The target was TonB from Rugamonas, an energy transducer of the kind that powers nutrient import across the outer membrane of Gram-negative bacteria. The site combined a helical surface with a neighbouring loop and strand.

The target sequence, possibly a single domain: MSLLAGLLTSCYRQPTVLPPPPVTRAPAPAPTPAPGTRQAANLDDYKIQVARHIVAANPKQIFYGTLPPMLPAIVVLDFTIDSNGNIGNLRVHRSRDEDASSIAMNAVRQAEPLPRPGALLRGRHLAVTETFLFNRDYQFQLRTLAGPQ

The starting binder, a 124-residue nanobody: QVQLQESGGGLVQAGGSLRLSCTVSGRTFSFYPFGWFRQAAGKGREFVAAMSVSGSKTYHTDSVKGRFTISKDSAKNTMYLQMNSLKPEDTAVYYCAHGIAFRLVFEGEKGLNWGQGTQVTVSS

Backbone model:
Amino acid sequence: MSLLAGLLTSCYRQPTVLPPPPVTRAPAPAPTPAPGTRQAANLDDYKIQVARHIVAANPKQIFYGTLPPMLPAIVVLDFTIDSNGNIGNLRVHRSRDEDASSIAMNAVRQAEPLPRPGALLRGRHLAVTETFLFNRDYQFQLRTLAGPQ
Amino acid sequence: QVQLQESGGGLVQAGGSLRLSCTVSGRTFSFYPFGWFRQAAGKGREFVAAMSVSGSKTYHTDSVKGRFTISKDSAKNTMYLQMNSLKPEDTAVYYCAHGIAFRLVFEGEKGLNWGQGTQVTVSS
Repeated sequence: MSLLAGLLTSCYRQPTVLPPPPVTRAPAPAPTPAPGTRQAANLDDYKIQVARHIVAANPKQIFYGTLPPMLPAIVVLDFTIDSNGNIGNLRVHRSRDEDASSIAMNAVRQAEPLPRPGALLRGRHLAVTETFLFNRDYQFQLRTLAGPQ
Repeated sequence: QVQLQESGGGLVQAGGSLRLSCTVSGRTFSFYPFGWFRQAAGKGREFVAAMSVSGSKTYHTDSVKGRFTISKDSAKNTMYLQMNSLKPEDTAVYYCAHGIAFRLVFEGEKGLNWGQGTQVTVSS
């Protein structure tokens, strides 16, 4: 039971303008698929599912609210996802900030295994690109989840 | 979990040199920037030097510039502080630390992972 709709105080925990990761309940009886990971209907929905999973795995590295007008760092990562949600070929496609690159790569690794792609997987691997948008404190939002800029 | 252990401290005469080492155990050493800090008796912990994850950027506090050099050997999972031209004012417990970003290490802000410290004593 970790998900609350954006309602945390500034004393120690901070929800606000963007919703936090999804909320859940306690009693998962079966070793069935990970809770909250429905088969995505299409690639766009799957990418959202993956992005939410990365956010949920890295709560201390997330900032909420509107993007700053000038982002101190942007990192584009390429990676693959296999049928089990394991990550392959993780690499920095574009970055000018080595600290941000390290944080982004660690964040993706921290989220392994990712949601399984299921029927969206056409071969052995599904290729994904994600963009990390950093603020000055090296916290990030993911472009897949970020609002219009 | 990353653990840091300093070594190489000791007693040295003014004008002498020491090389401090910080050995890292755990799975993420080579992916994080690090720094050296010191705490003299009765004083707060102060920043000494920092190095970025790649080693391409370093920053030394003014009082040690030209005398101390921060470096690393990634193959040995070891970080160093070469201290030359030591002064009695350099007497302190020296700590290594790492953080998630170079700027955050040298600003001494939240999120640093600390070693246990090694004593350096510089006699007159």

Residues are numbered sequentially along each chain, not by an antibody scheme. On the target, E98, D99, S102, I103, N106 and Q110 formed the helical surface, R136 and D137 lay in the loop, and Y138 on the strand. All structures and changes in binding were predicted, and none was measured.

## Design 1: P33→A/I100→V/L104→H

The first replacements were P33→A in CDR1 and I100→V/L104→H in CDR3. The starting nanobody had no reliable pose, so the old residues had no assignable contacts.

Predicted affinity was higher, and this became the running best. V100 rested against the target's D137 and Y138, H104 also met Y138, and A33 made no consistent contact. A tyrosine ring suits both aliphatic and aromatic partners, though no single replacement could be credited.

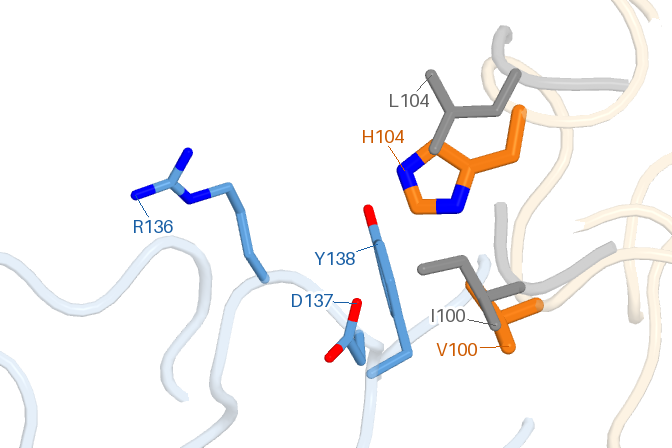
I100→V/L104→H near target R136, D137 and Y138, with the old binder laid onto the new pose, old side chains gray, new ones orange and target residues blue. Only one of the repeated predictions is pictured each time, with dashes for its possible hydrogen bonds; some don't hold up in repeat predictions, and the text doesn't count them.

## Design 2: V53→I

In CDR2, V53 lay against the target's D99 and S102, its backbone hydrogen-bonded to D99. Isoleucine lengthened it by one carbon.

The design was predicted to bind more tightly and was carried forward. I53 kept those contacts and reached the target's I103, while the binder's S52 gained a hydrogen bond to E98. The added carbon probably filled a hydrophobic gap.

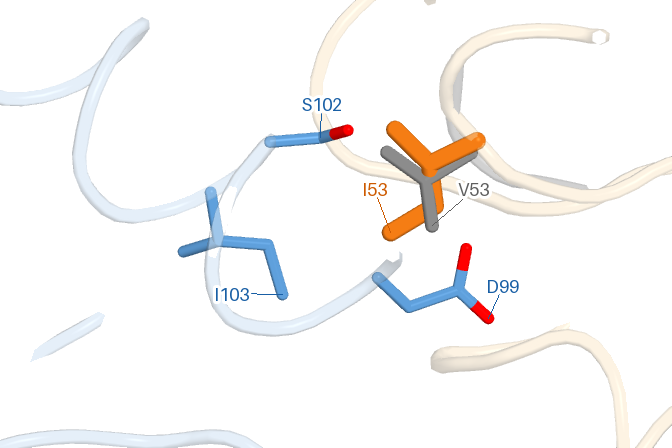
V53→I beside target D99, S102 and I103.

## Design 3: S30→T/S54→P

Both serines had made hydrogen bonds: S30 in CDR1 through its backbone to the target's N106, and S54 in CDR2 to E98.

The design ranked far worse and was dropped. No reliable pose remained. Proline has neither a hydroxyl nor a backbone NH to offer a glutamate, making it a plausible cause, but the threonine may have contributed.

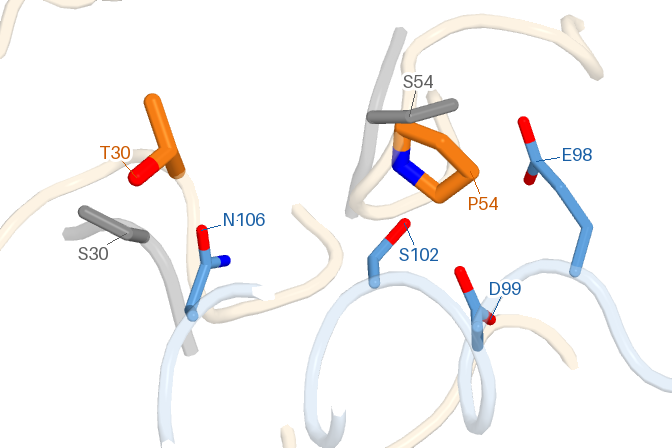
S30→T/S54→P laid onto the earlier pose, near target E98, D99, S102 and N106.

## Design 4: F106→R

The binder's F106, in CDR3, had no lasting contact with the target. Arginine put a positive charge in place of its ring.

This replacement was expected to help, and it joined the running best. R106 made no lasting contact either, although H104 now also leaned on the target's D137. The effect may have been indirect, since the contacts did not clearly explain it.

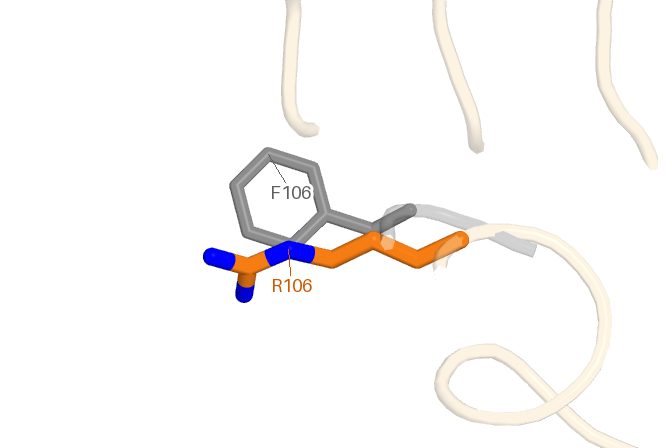
F106→R, with no target residue close enough to draw.

## Design 5: S52→D/H104→R

S52 had hydrogen-bonded to the target's E98, while H104 had sat against D137 and Y138. Both became charged residues.

Predicted affinity was much lower, so neither replacement was kept. The binder lost its defined pose. Aspartate beside E98 and arginine near the target's R136 could each have brought like-charge repulsion, but their effects were not separated.

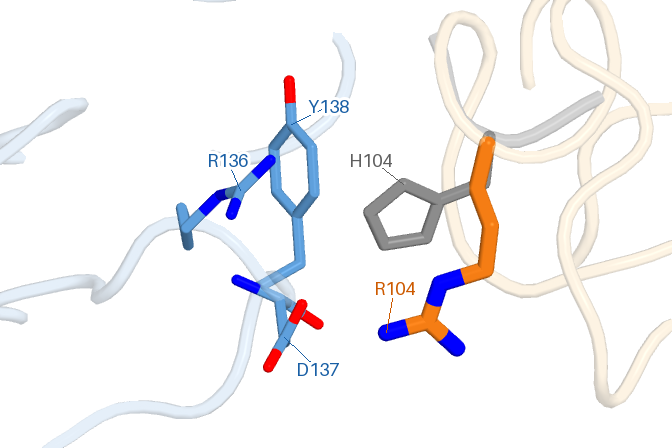
H104→R laid onto the earlier pose, near target R136, D137 and Y138.

## Design 6: A101→L

The methyl group of A101, in CDR3, had nestled against the target's D99 and Y138. Leucine offered a larger hydrophobic surface.

The nanobody was predicted to bind far more weakly, and alanine stayed. No dependable pose emerged, suggesting that this space was too tight for a bulky, branched side chain.

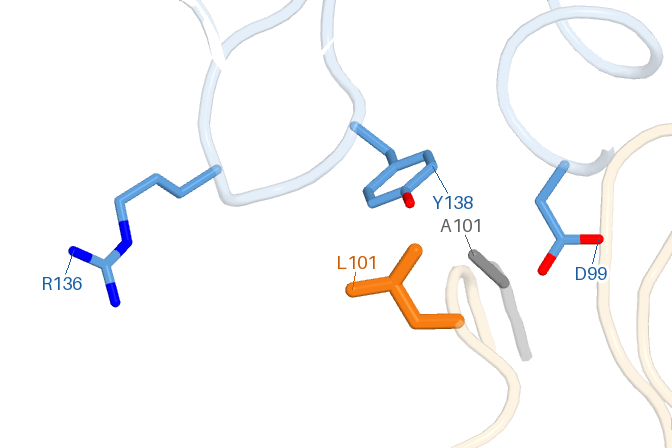
A101→L beside target D99, R136 and Y138.

## Design 7: A101→K

The same alanine, between the target's D99 and Y138, next became a long, positively charged lysine.

This design ranked worse and was set aside. K101 touched Y138 and hydrogen-bonded to the backbone of R136, but the pose shifted. The binder's R27, S30 and F31 gained contacts with Q110, N106 and Q61 respectively, while S52 and S54 lost their bonds to E98 and I53 left S102. Flexible lysine perhaps escaped the tight space more easily than leucine, at the cost of dislodging CDR2.

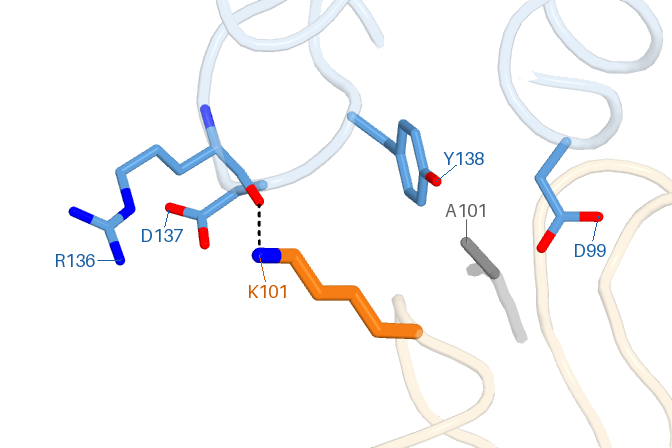
A101→K among target D99, R136, D137 and Y138.

## Design 8: I53→V

I53 had covered the target's D99, S102 and I103, with a backbone bond to D99. It was returned to valine.

The reversal was expected to hurt badly, and isoleucine was retained. V53 kept the other contacts but fell short of the target's I103. In CDR3, the binder's R103 traded its bond to the R136 backbone for one to Y138, and H104 lost D137. Together with design 2, this suggested that reaching the target's I103 helped seat the whole binder.

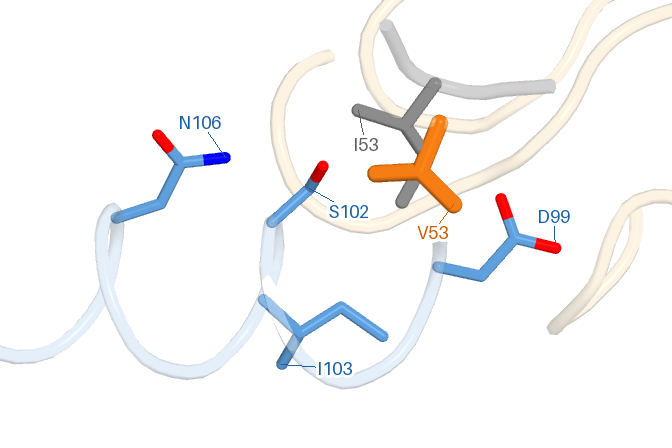
I53→V beside target D99, S102, I103 and N106.

## Design 9: S54→I/S56→D/K57→T

These CDR2 positions all faced the target's E98. S54 and S56 had hydrogen-bonded to it, and K57 had only grazed it.

Predicted affinity fell sharply, leaving the running best unchanged. The variant had no reliable pose. Removing the serine hydroxyls, adding a negative charge and deleting a positive one probably made the loop a poor partner for glutamate, though the individual shares were unknown.

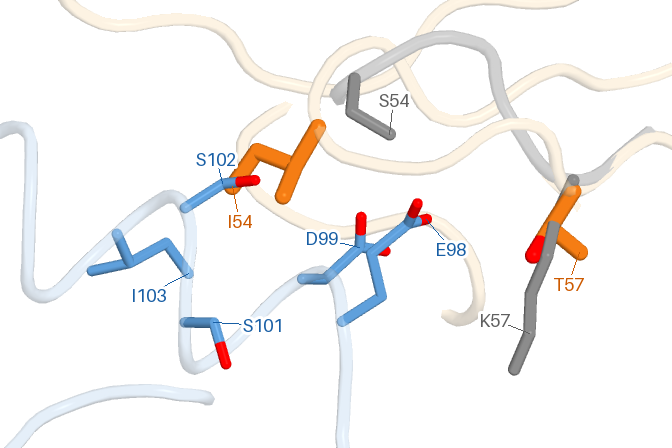
S54→I/K57→T laid onto the earlier pose, near target E98, D99, S101, S102 and I103.

## Design 10: F31→N/I53→V

The ring of F31, in CDR1, had lain across the target's N106 and Q110, and I53 against D99, S102 and I103.

The pair was predicted to bind much worse and was discarded. N31 hydrogen-bonded to N106 but gave up the ring's packing, and V53 again missed the target's I103. Because I53→V alone had already caused a large predicted loss, this revealed little about asparagine.

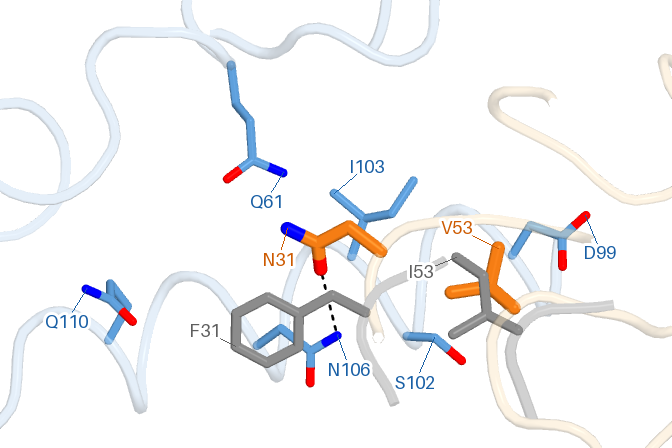
F31→N/I53→V near target Q61, D99, S102, I103, N106 and Q110.

## Design 11: S30→N/F102→A

In the running best, S30 only brushed the target's N106. The binder's F102, in CDR3, held D99 through a backbone hydrogen bond.

Predicted affinity was higher, and both replacements were carried forward. N30 made a backbone bond to N106, and A102 preserved the one to D99, so the phenyl ring appeared dispensable. Firmer CDR1 contact, reduced CDR3 bulk or both could have produced the gain.

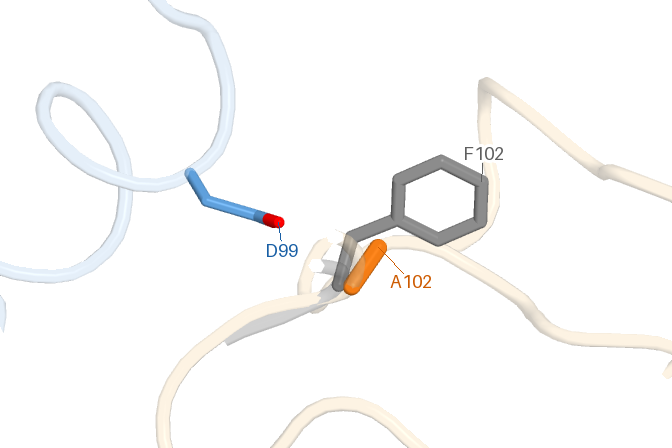
F102→A beside target D99.

## Design 12: L112→V

L112, late in CDR3, had no persistent contact with the target. Valine shortened it.

The design ranked about the same, and leucine stayed. V112 made no persistent contact either, which probably explained why a conservative replacement mattered so little.

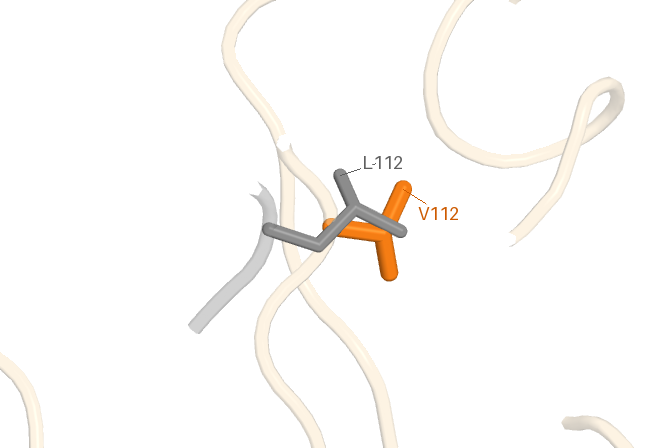
L112→V, with no target residue near enough to show.

## Design 13: V100→F/A101→G

In CDR3, V100 had rested on the target's Y138, and A101 on both D99 and Y138. One grew and the other lost its side chain.

The result was predicted to bind far more weakly and was not kept. F100 still met Y138, but G101 scarcely reached either partner. H104 lost its contact with D137 and a hydrogen bond to the R136 backbone. The larger ring may have displaced the loop, or glycine may have loosened it.

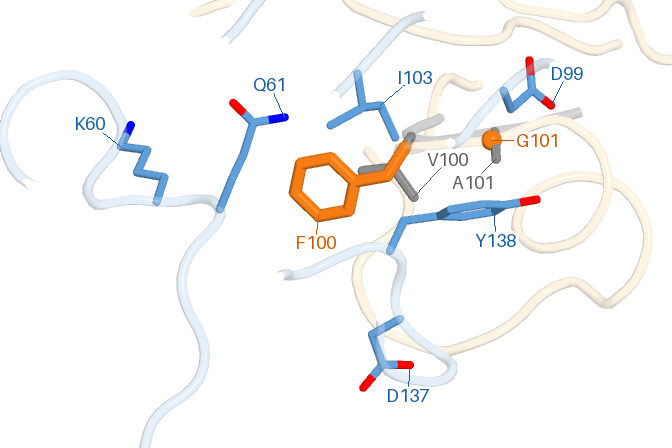
V100→F/A101→G near target K60, Q61, D99, I103, D137 and Y138.

## Design 14: S54→Y/R103→V

S54 had hydrogen-bonded to the target's E98. The binder's R103 had bonded to the backbone of R136, despite lying close to that residue's positive charge.

These replacements were expected to hurt and were dropped. In a different pose, Y54 lay against the target's L18 and E98, with a backbone bond to E98. V103 touched D99 and Y138, with a backbone bond to D99. The new contacts, and any relief from repulsion, apparently did not make up for the original arrangement.

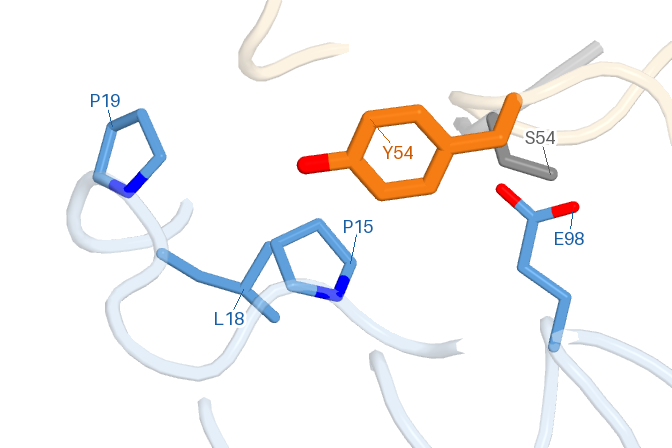
S54→Y near target P15, L18, P19 and E98, with the old binder laid onto the new pose.

## Design 15: V100→I

V100, resting on the target's Y138, was returned to the starting isoleucine.

Predicted affinity was essentially unchanged, so valine stayed. I100 met Y138 just as valine had. Either seemed to fit, hinting that the first design's gain owed more to its other replacements, although the background had since changed.

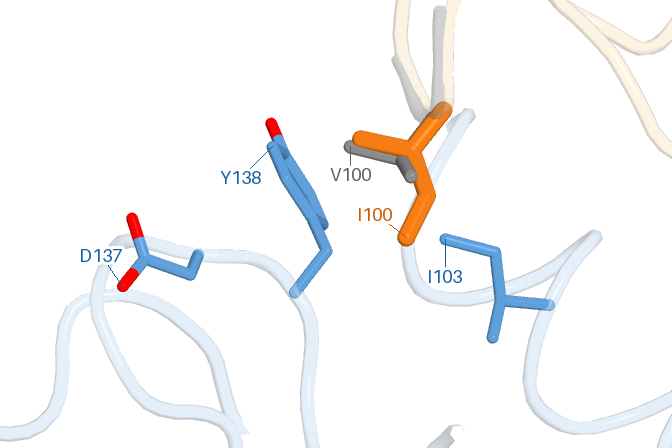
V100→I near target I103, D137 and Y138.

## What the target wanted

The overall best was design 11, carrying S30→N/P33→A/V53→I/I100→V/F102→A/L104→H/F106→R. It had a confidently modelled interface and was predicted to bind far better than the start.

Its sequence: QVQLQESGGGLVQAGGSLRLSCTVSGRTFNFYAFGWFRQAAGKGREFVAAMSISGSKTYHTDSVKGRFTISKDSAKNTMYLQMNSLKPEDTAVYYCAHGVAARHVREGEKGLNWGQGTQVTVSS

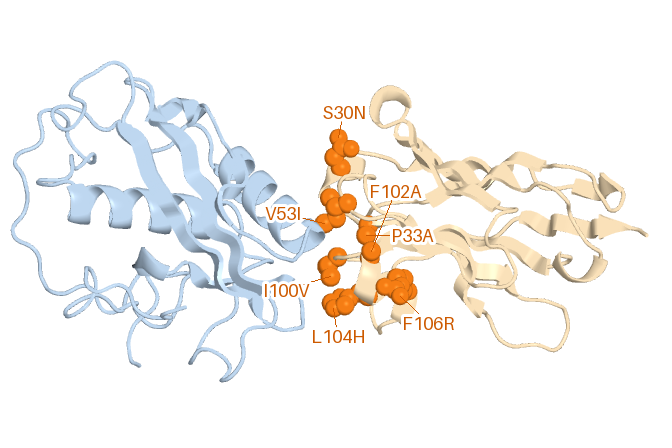
The final complex, with the target pale blue, the binder pale orange and side chains that differ from the start as orange spheres.

In CDR2, the predictions favored small hydrogen-bond donors around the target's E98, supplied by S52, S54 and S56, and an isoleucine at 53 long enough to reach the target's I103. In CDR1, N30 bonded to N106 through its backbone and F31 covered N106 and Q110, though neither was tested alone.

In CDR3, they favored valine or isoleucine at 100 against Y138, alanine at 101, and a backbone bond from 102 to D99 that needed no large side chain. The binder's R103 and H104 held the backbone of the target's R136, with H104 also covering D137 and Y138. Arginine was preferred to phenylalanine at binder position 106, without steady contact.

The clearest things to avoid were shortening I53 and enlarging A101. Every design that replaced a serine facing E98, whether with an acidic, bulky or proline residue, was also predicted to bind worse, though always alongside other replacements.